Mutating a nanobody against a bacterial nucleotidyltransferase domain

The target was a bacterial protein containing a polymerase beta nucleotidyltransferase domain, and the sequence used may represent just one domain of it. The site combined acidic side chains on strands and loops with helices bearing both polar and hydrophobic groups. All structures and binding outcomes described here were predicted by computer, and none was measured.

Target sequence: MDYTHTDGLTDKDRQQIREVFASFPQVKQAILYGSRALGRYHSGSDIDLTLILNKGSMLDLTALNQISEALDDLLLPYEIDLSIFEDIDNAELKEHINRVGVIFYN

Starting nanobody: QVQLVESGGGLVQSGDSLRLSCTASGRISGFKLMGWYRQAPGKRRELVADIIGRDGTYYADSVKGRFTISRDNTKDTVYLQMNSLKPEDTAVYYCNAVRRRSYRSYWGKGTQVTVSS

Folding the sequences together gives this model.
Amino acid sequence: MDYTHTDGLTDKDRQQIREVFASFPQVKQAILYGSRALGRYHSGSDIDLTLILNKGSMLDLTALNQISEALDDLLLPYEIDLSIFEDIDNAELKEHINRVGVIFYN
Amino acid sequence: QVQLVESGGGLVQSGDSLRLSCTASGRISGFKLMGWYRQAPGKRRELVADIIGRDGTYYADSVKGRFTISRDNTKDTVYLQMNSLKPEDTAVYYCNAVRRRSYRSYWGKGTQVTVSS
Repeated sequence: MDYTHTDGLTDKDRQQIREVFASFPQVKQAILYGSRALGRYHSGSDIDLTLILNKGSMLDLTALNQISEALDDLLLPYEIDLSIFEDIDNAELKEHINRVGVIFYN
Repeated sequence: QVQLVESGGGLVQSGDSLRLSCTASGRISGFKLMGWYRQAPGKRRELVADIIGRDGTYYADSVKGRFTISRDNTKDTVYLQMNSLKPEDTAVYYCNAVRRRSYRSYWGKGTQVTVSS
């Protein structure tokens, strides 16, 4: 699923985030969801991202922390909420992601 | 342990309004996603409306334009304003909240809404 850029991010910020994901070969896709995917954001809204991994791949705790640290190092004025979609055990959150999620990185 | 308590249900006539409240025993800023579900007798529980973050609202098609979800972090409460109620809105309404980071779900015990014709 792809989207037009109505998420309230600059092209530079979006590209920097995508480049972090590109440096981790386990990551197949990143899905944007939440208020920014809905187009109902404000300047302080979180960036809600969930990762889909390549088949047979895992992100261990170390690799997930490395992705989070790389995103933090961009020094963006946003909080990034990062998860792995298959690890989400909450049905209500998964259904929200399925309803509103758009492909952010592919 | 976080508890969610719904209030504001009752018996009303078609066309009336009700406002449901869901008050948390803790800070609702700790929840990522909060919402209202309903279950009528013999039916599956269904999403009515939810809110992610401050402004990320979503509504089921059957309630769009009639219902409004909102949150007030100073009162640790999520509201469902229900206007133009119909008999089809009769159900037990449940508050749901999903904790940030852990994604643990919390559910209220529900409040009955009955809409007579």

Residues are numbered sequentially along each chain, without an antibody numbering scheme. Each mutant was compared with the parent, the best design up to that point.

The first mutant was Leu33Gln + Asp55Leu + Tyr103Phe + Ser105Leu. Leu33 had rested on target Leu93, and Asp55 on target Arg40. In CDR3, Tyr103 had hydrogen-bonded to target Asp81, and Ser105 to target Asn90 and Glu92. Predicted affinity decreased sharply, and no reliable binding mode emerged. Removing both hydroxyls may have contributed, but no mutation could be blamed individually.

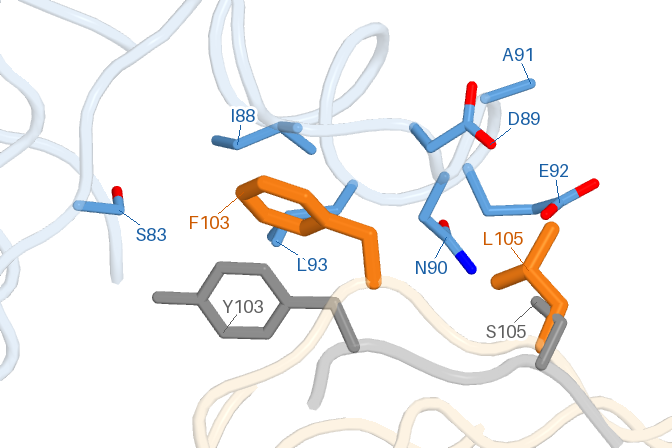
Tyr103Phe and Ser105Leu are overlaid on the parent's pose near target Ser83, Asn90 and Glu92, with old side chains gray, new ones orange and target residues blue. Each close-up shows one of several predicted models, with close polar atoms joined by dashes; some don't hold up in repeat predictions, and the text doesn't count them.

Asp50Tyr + Ile52Ala + Asp55Asn + Tyr103Lys altered Tyr103 together with CDR2. There, Asp50 had formed a salt bridge with target Arg99, and Ile52 had lain against target Tyr33, Gly34 and His96. The mutant underperformed badly in silico and could not be placed on the target with confidence. It plausibly suffered from losing a charge pair and hydrophobic bulk together.

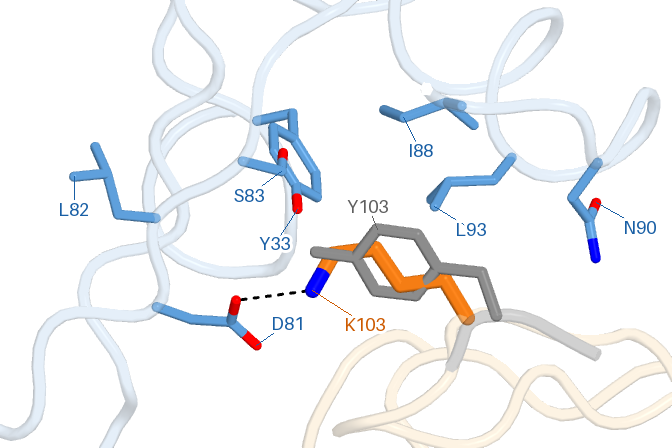
Tyr103Lys is shown with target Tyr33, Asp81, Ser83 and Ile88.

Next came Lys32Leu + Arg54Ser + Val98Arg + Tyr103Thr. Lys32 in CDR1 had paired with target Asp48 and Asp81, while Arg54 had touched target His42 and Val98 target Asn90. Computed binding fell steeply, again leaving the pose uncertain. Leucine cannot offset acidic groups as lysine does, and threonine lacks the reach of Tyr103, so either could have mattered.

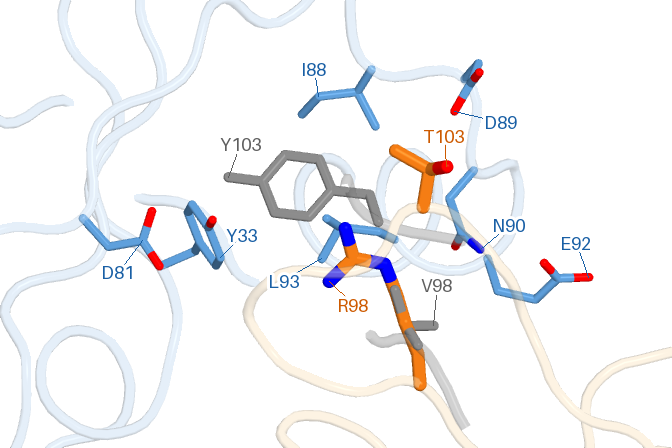
Tyr103Thr and Val98Arg are shown with target Asp81, Asn90, Glu92 and Leu93.

In Leu33Tyr + Asp50His + Thr57Ile + Tyr58Glu, the replaced Leu33 had contacted target Leu93, Asp50 and Tyr58 had met target Arg99, and Thr57 had grazed target Leu38 and Arg40. The predicted effect was negative. The nanobody shifted, and Glu58 engaged target His96 and Arg99 while His50 only brushed target Glu92. A salt bridge from position 58 apparently did not make up for the other changes.

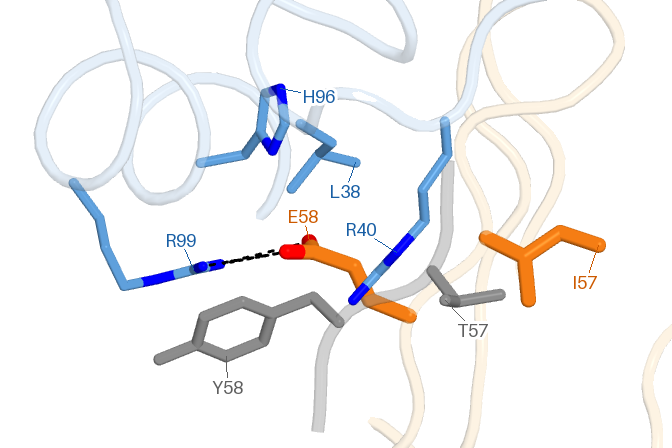
Tyr58Glu and Thr57Ile are shown with target Leu38, Arg40, His96 and Arg99.

The single mutation Asp50Glu lengthened the side chain that paired with target Arg99. Predicted affinity increased, and this mutant became the parent. Glu50 kept the salt bridge and also packed against and hydrogen-bonded to target His96, which the binder's Leu33 now touched as well. One extra methylene probably let the same charge serve both helix residues.

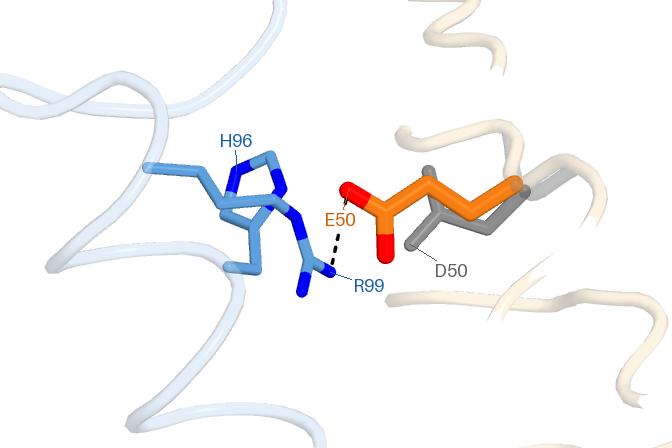
Asp50Glu is shown with target His96 and Arg99.

Met34Leu + Glu50Asp + Arg54Glu + Ser102Asn restored the shorter acid. Arg54 had lain against target His42, whereas Met34 and Ser102 had no lasting partners. Computed binding went down. Asp50 retained target Arg99 but lost His96, and Glu54 held no steady contact. This agreed with a preference for glutamate at position 50, although the other mutations may have added to the loss.

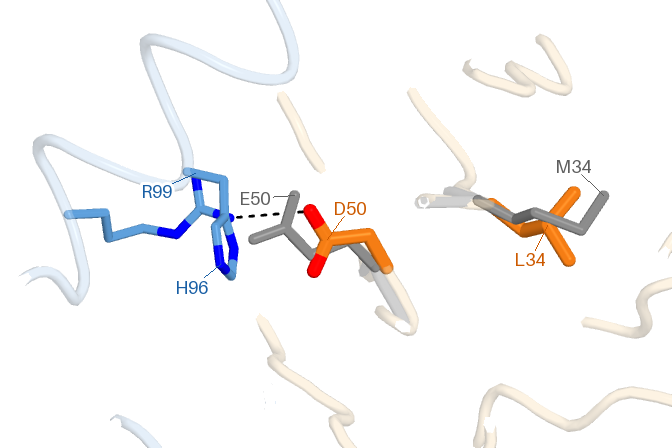
Glu50Asp and Met34Leu are shown with target His96 and Arg99.

Ile52Leu moved the branch point of the side chain lying on target Tyr33, Gly34 and His96. The mutant underperformed its parent in silico. Leucine touched the same residues, so the contacts did not explain the difference, which may have been a matter of shape.

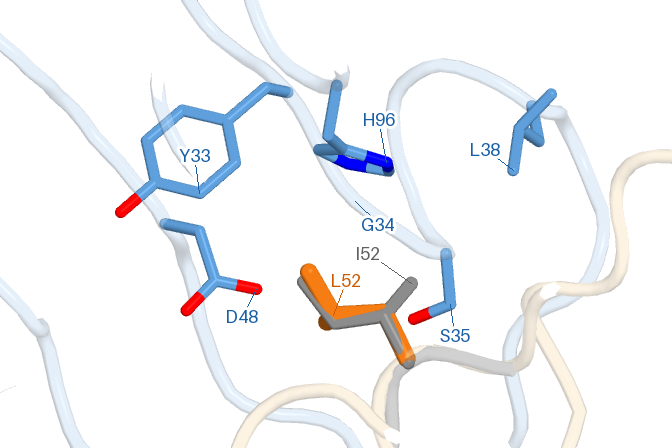
Ile52Leu is shown with target Tyr33, Gly34, Asp48 and His96.

Ser105Tyr put an aromatic ring in place of the small side chain hydrogen-bonded to target Asn90 and Glu92. The predicted effect was strongly negative. Tyr105 merely leaned on target Asn90, both hydrogen bonds vanished, and the backbone of Tyr103 lost its own bond to that asparagine. Tyrosine's hydroxyl was probably too far from the backbone to substitute for serine's.

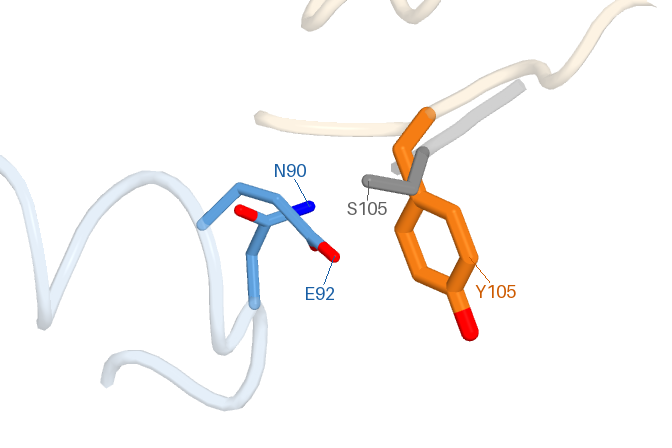
Ser105Tyr is shown with target Asn90 and Glu92.

Ile52Phe + Asp55Gln + Ser102Asn + Arg104Pro changed two loops. Ile52 had covered target Tyr33, Gly34 and His96, and Asp55 had touched target Arg40; Ser102 had no steady partner, and Arg104 only skimmed target Asn90. Computed binding went up, and all four mutations were carried forward. Phe52 extended the packing to target Asp48, and Gln55 hydrogen-bonded to the backbone of target Tyr41. Asn102 and Pro104 made only glancing contacts, but the unmutated Arg101 now paired with target Asp81. Lys32 gained target Asp46 while leaving Tyr33 and Leu93. Fuller packing, the new hydrogen bond or a reshaped CDR3 could each have helped.

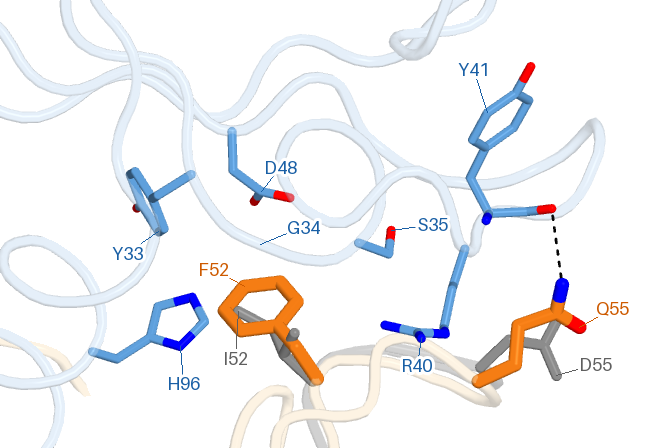
Ile52Phe and Asp55Gln are shown with target Tyr33, Gly34, Arg40, Tyr41, Asp48 and His96.

Glu50Ser + Phe52His + Val98Leu + Ser105Met replaced both Glu50 and Phe52, which met at target His96, and both Val98 and Ser105, which met at target Asn90. Predicted affinity dropped greatly, and no dependable pose was found. The missing acid at position 50 and hydroxyl at position 105 were both likely contributors.

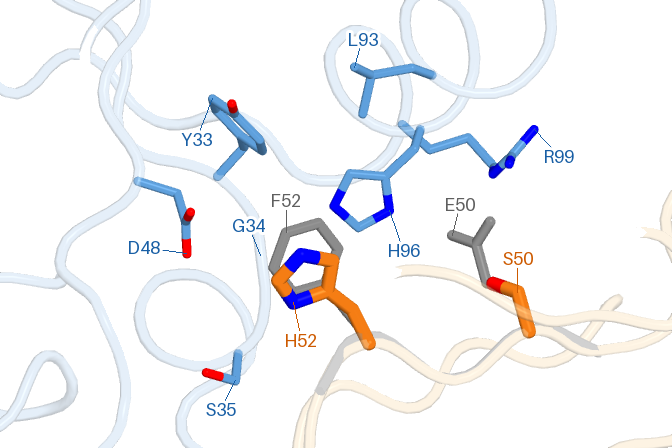
Phe52His and Glu50Ser are overlaid on the parent's pose near target Tyr33, Asp48, His96 and Arg99.

Phe52Tyr + Thr57Glu + Tyr58Gln + Arg101Leu followed. Phe52 had reached target Asp48, Thr57 had sat lightly by target Arg40, Tyr58 had covered target Leu38, Arg99 and Val100, and Arg101 had paired with target Asp81. The mutant underperformed in silico. Tyr52 added a hydrogen bond to target Asp48 and Glu57 a salt bridge to target Arg40, but Gln58 lost target Arg99 and Leu101 lost target Asp81. Removing the charge at position 101 may have outweighed the additions.

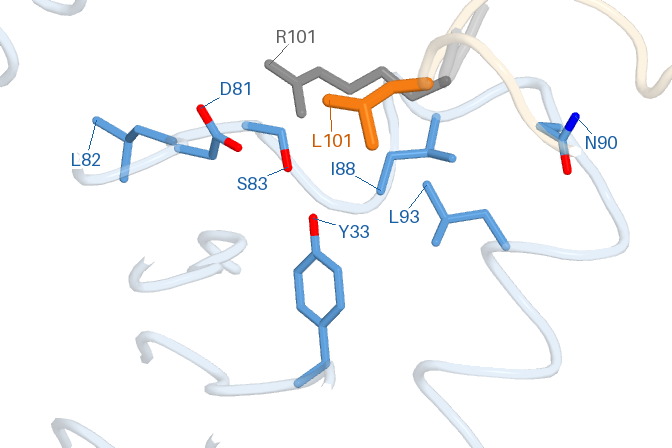
Arg101Leu is shown with target Asp81, Leu82, Ser83 and Ile88.

Arg54Asp + Tyr58Leu + Arg99Ser + Arg101Lys also changed the partners of target Leu38 and Asp81. Arg54 had hydrogen-bonded to target His42, and the binder's Arg99 had no stable contact. The predicted effect was positive, making this the new parent. Lys101 preserved the salt bridge to target Asp81 and the backbone bonds to target Asp89 and Asn90, and its packing extended to target Leu93. Leu58 kept only target Leu38, Asp54 scarcely touched the target, and Ser99 stayed uninvolved. Lysine may have fitted better, but no mutant isolated its contribution.

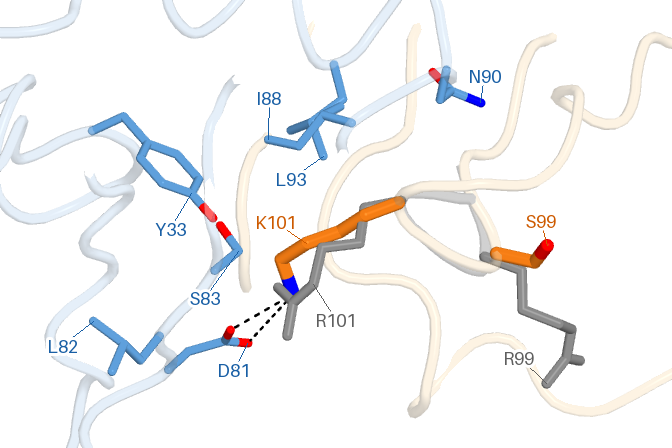
Arg101Lys and Arg99Ser are shown with target Asp81, Ser83, Ile88 and Leu93.

Phe52Leu + Arg100Ala + Tyr103Phe + Ser105Ala trimmed four side chains. Phe52 had spanned target Tyr33, Gly34, Asp48 and His96, and Ser105 had bonded to target Asn90 and Glu92. Arg100 had only grazed target Asn90, which Tyr103 now held through its backbone alone. Computed binding went down a long way. Phe103 kept the backbone bond, but Leu52 fell short of target Asp48 and Ala105 lost serine's hydrogen bonds. Small size alone was apparently not enough at position 105.

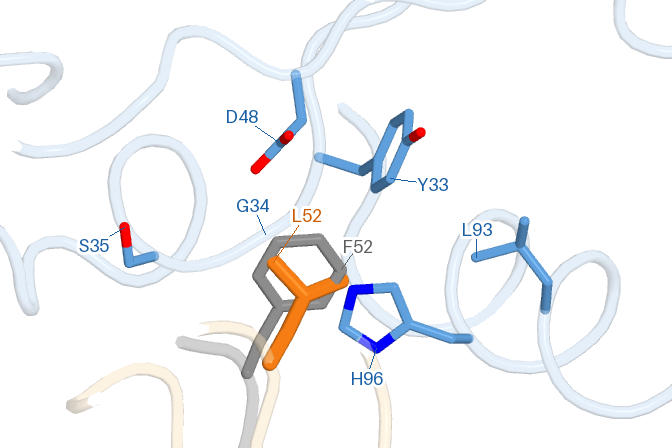
Phe52Leu is shown with target Tyr33, Gly34, Asp48 and His96.

Ser105Met changed only the hydrogen-bonding partner of target Asn90 and Glu92. Predicted affinity decreased substantially. Methionine touched both residues without bonding to either, and farther away Lys32 lost target Asp46 and Gln55 lost its bond to target Tyr41. Nonpolar contact seemed a poor substitute for a hydroxyl beside this amide and carboxylate.

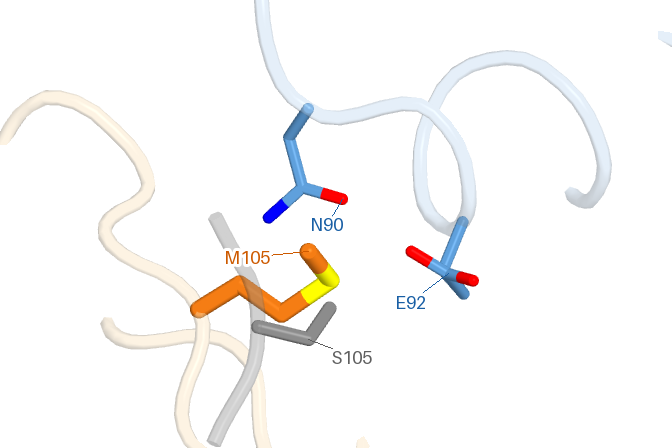
Ser105Met is shown with target Asn90 and Glu92.

In Gln55Leu + Asn96Ser + Val98Tyr + Ser105Met, the same serine was replaced alongside Gln55, which had bonded to the backbone of target Tyr41, Asn96, which had brushed target Glu92, and Val98, which had touched target Asn90. The mutant underperformed by a wide margin in silico. Leu55 packed along target Arg40, Tyr41 and His42, and Tyr98 reached target Leu93, but Met105 again formed no hydrogen bonds. Since Ser105Met alone caused a large predicted loss, the other mutations were hard to judge.

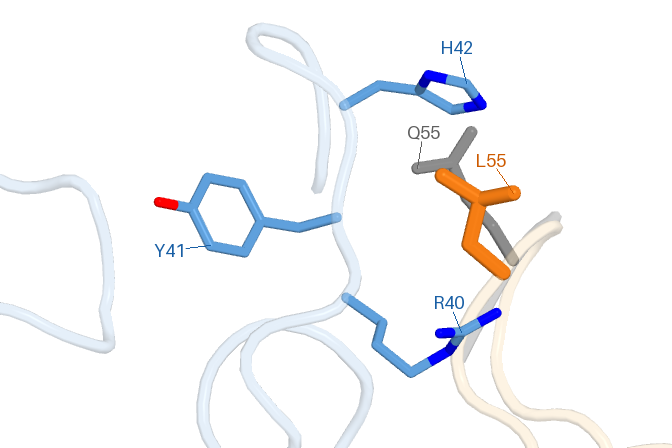
Gln55Leu is shown with target Arg40, Tyr41 and His42.

Asn96Lys introduced a positive charge where asparagine had only just reached target Glu92. The predicted effect was heavily negative, and the parent was retained. Lys96 did form a salt bridge with that glutamate, but Lys32 lost target Asp46, Gln55 lost its bond to target Tyr41, and framework Leu47 left target Arg99. The longer side chain may have disturbed the wider interface.

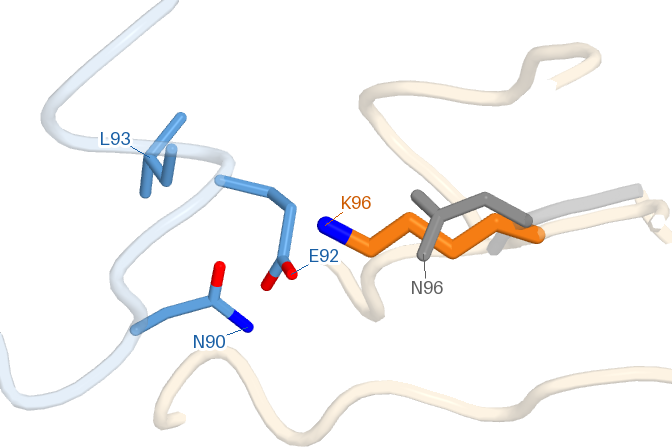
Asn96Lys is shown with target Asn90, Glu92 and Leu93.

The best design overall therefore carried Asp50Glu + Ile52Phe + Arg54Asp + Asp55Gln + Tyr58Leu + Arg99Ser + Arg101Lys + Ser102Asn + Arg104Pro. It far outperformed the starting nanobody in silico, and its interface was predicted with confidence.

Final nanobody: QVQLVESGGGLVQSGDSLRLSCTASGRISGFKLMGWYRQAPGKRRELVAEIFGDQGTLYADSVKGRFTISRDNTKDTVYLQMNSLKPEDTAVYYCNAVSRKNYPSYWGKGTQVTVSS

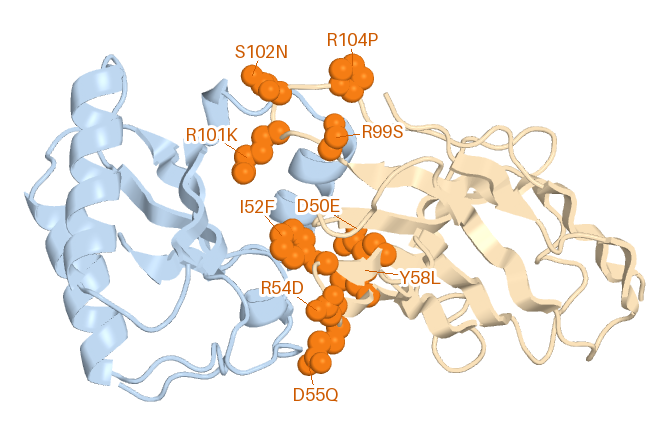
The whole final complex is shown with the target pale blue, the binder pale orange and the side chains that differ from the start as orange spheres.

For this target, the predictions favored positive charges facing its acidic patch, with binder Lys32 meeting target Asp46, Asp48 and Asp81, and Lys101 also meeting target Asp81. The best-supported preferences were glutamate at binder position 50, long enough to reach target His96 as well as Arg99, and serine at position 105, bonding to target Asn90 and Glu92. Phe52 over target Tyr33 and Gly34, Gln55 at the backbone of target Tyr41, and Leu58 on target Leu38 were favored only as parts of combinations. Binder Leu33 against target Leu93 and His96, and framework Tyr37 and Trp107 against target Glu92, supplied further packing. The predictions argued against bulky or nonpolar residues at position 105, leucine at 52 and lysine at 96, and, less directly, against removing the charges at 32, 50 and 101.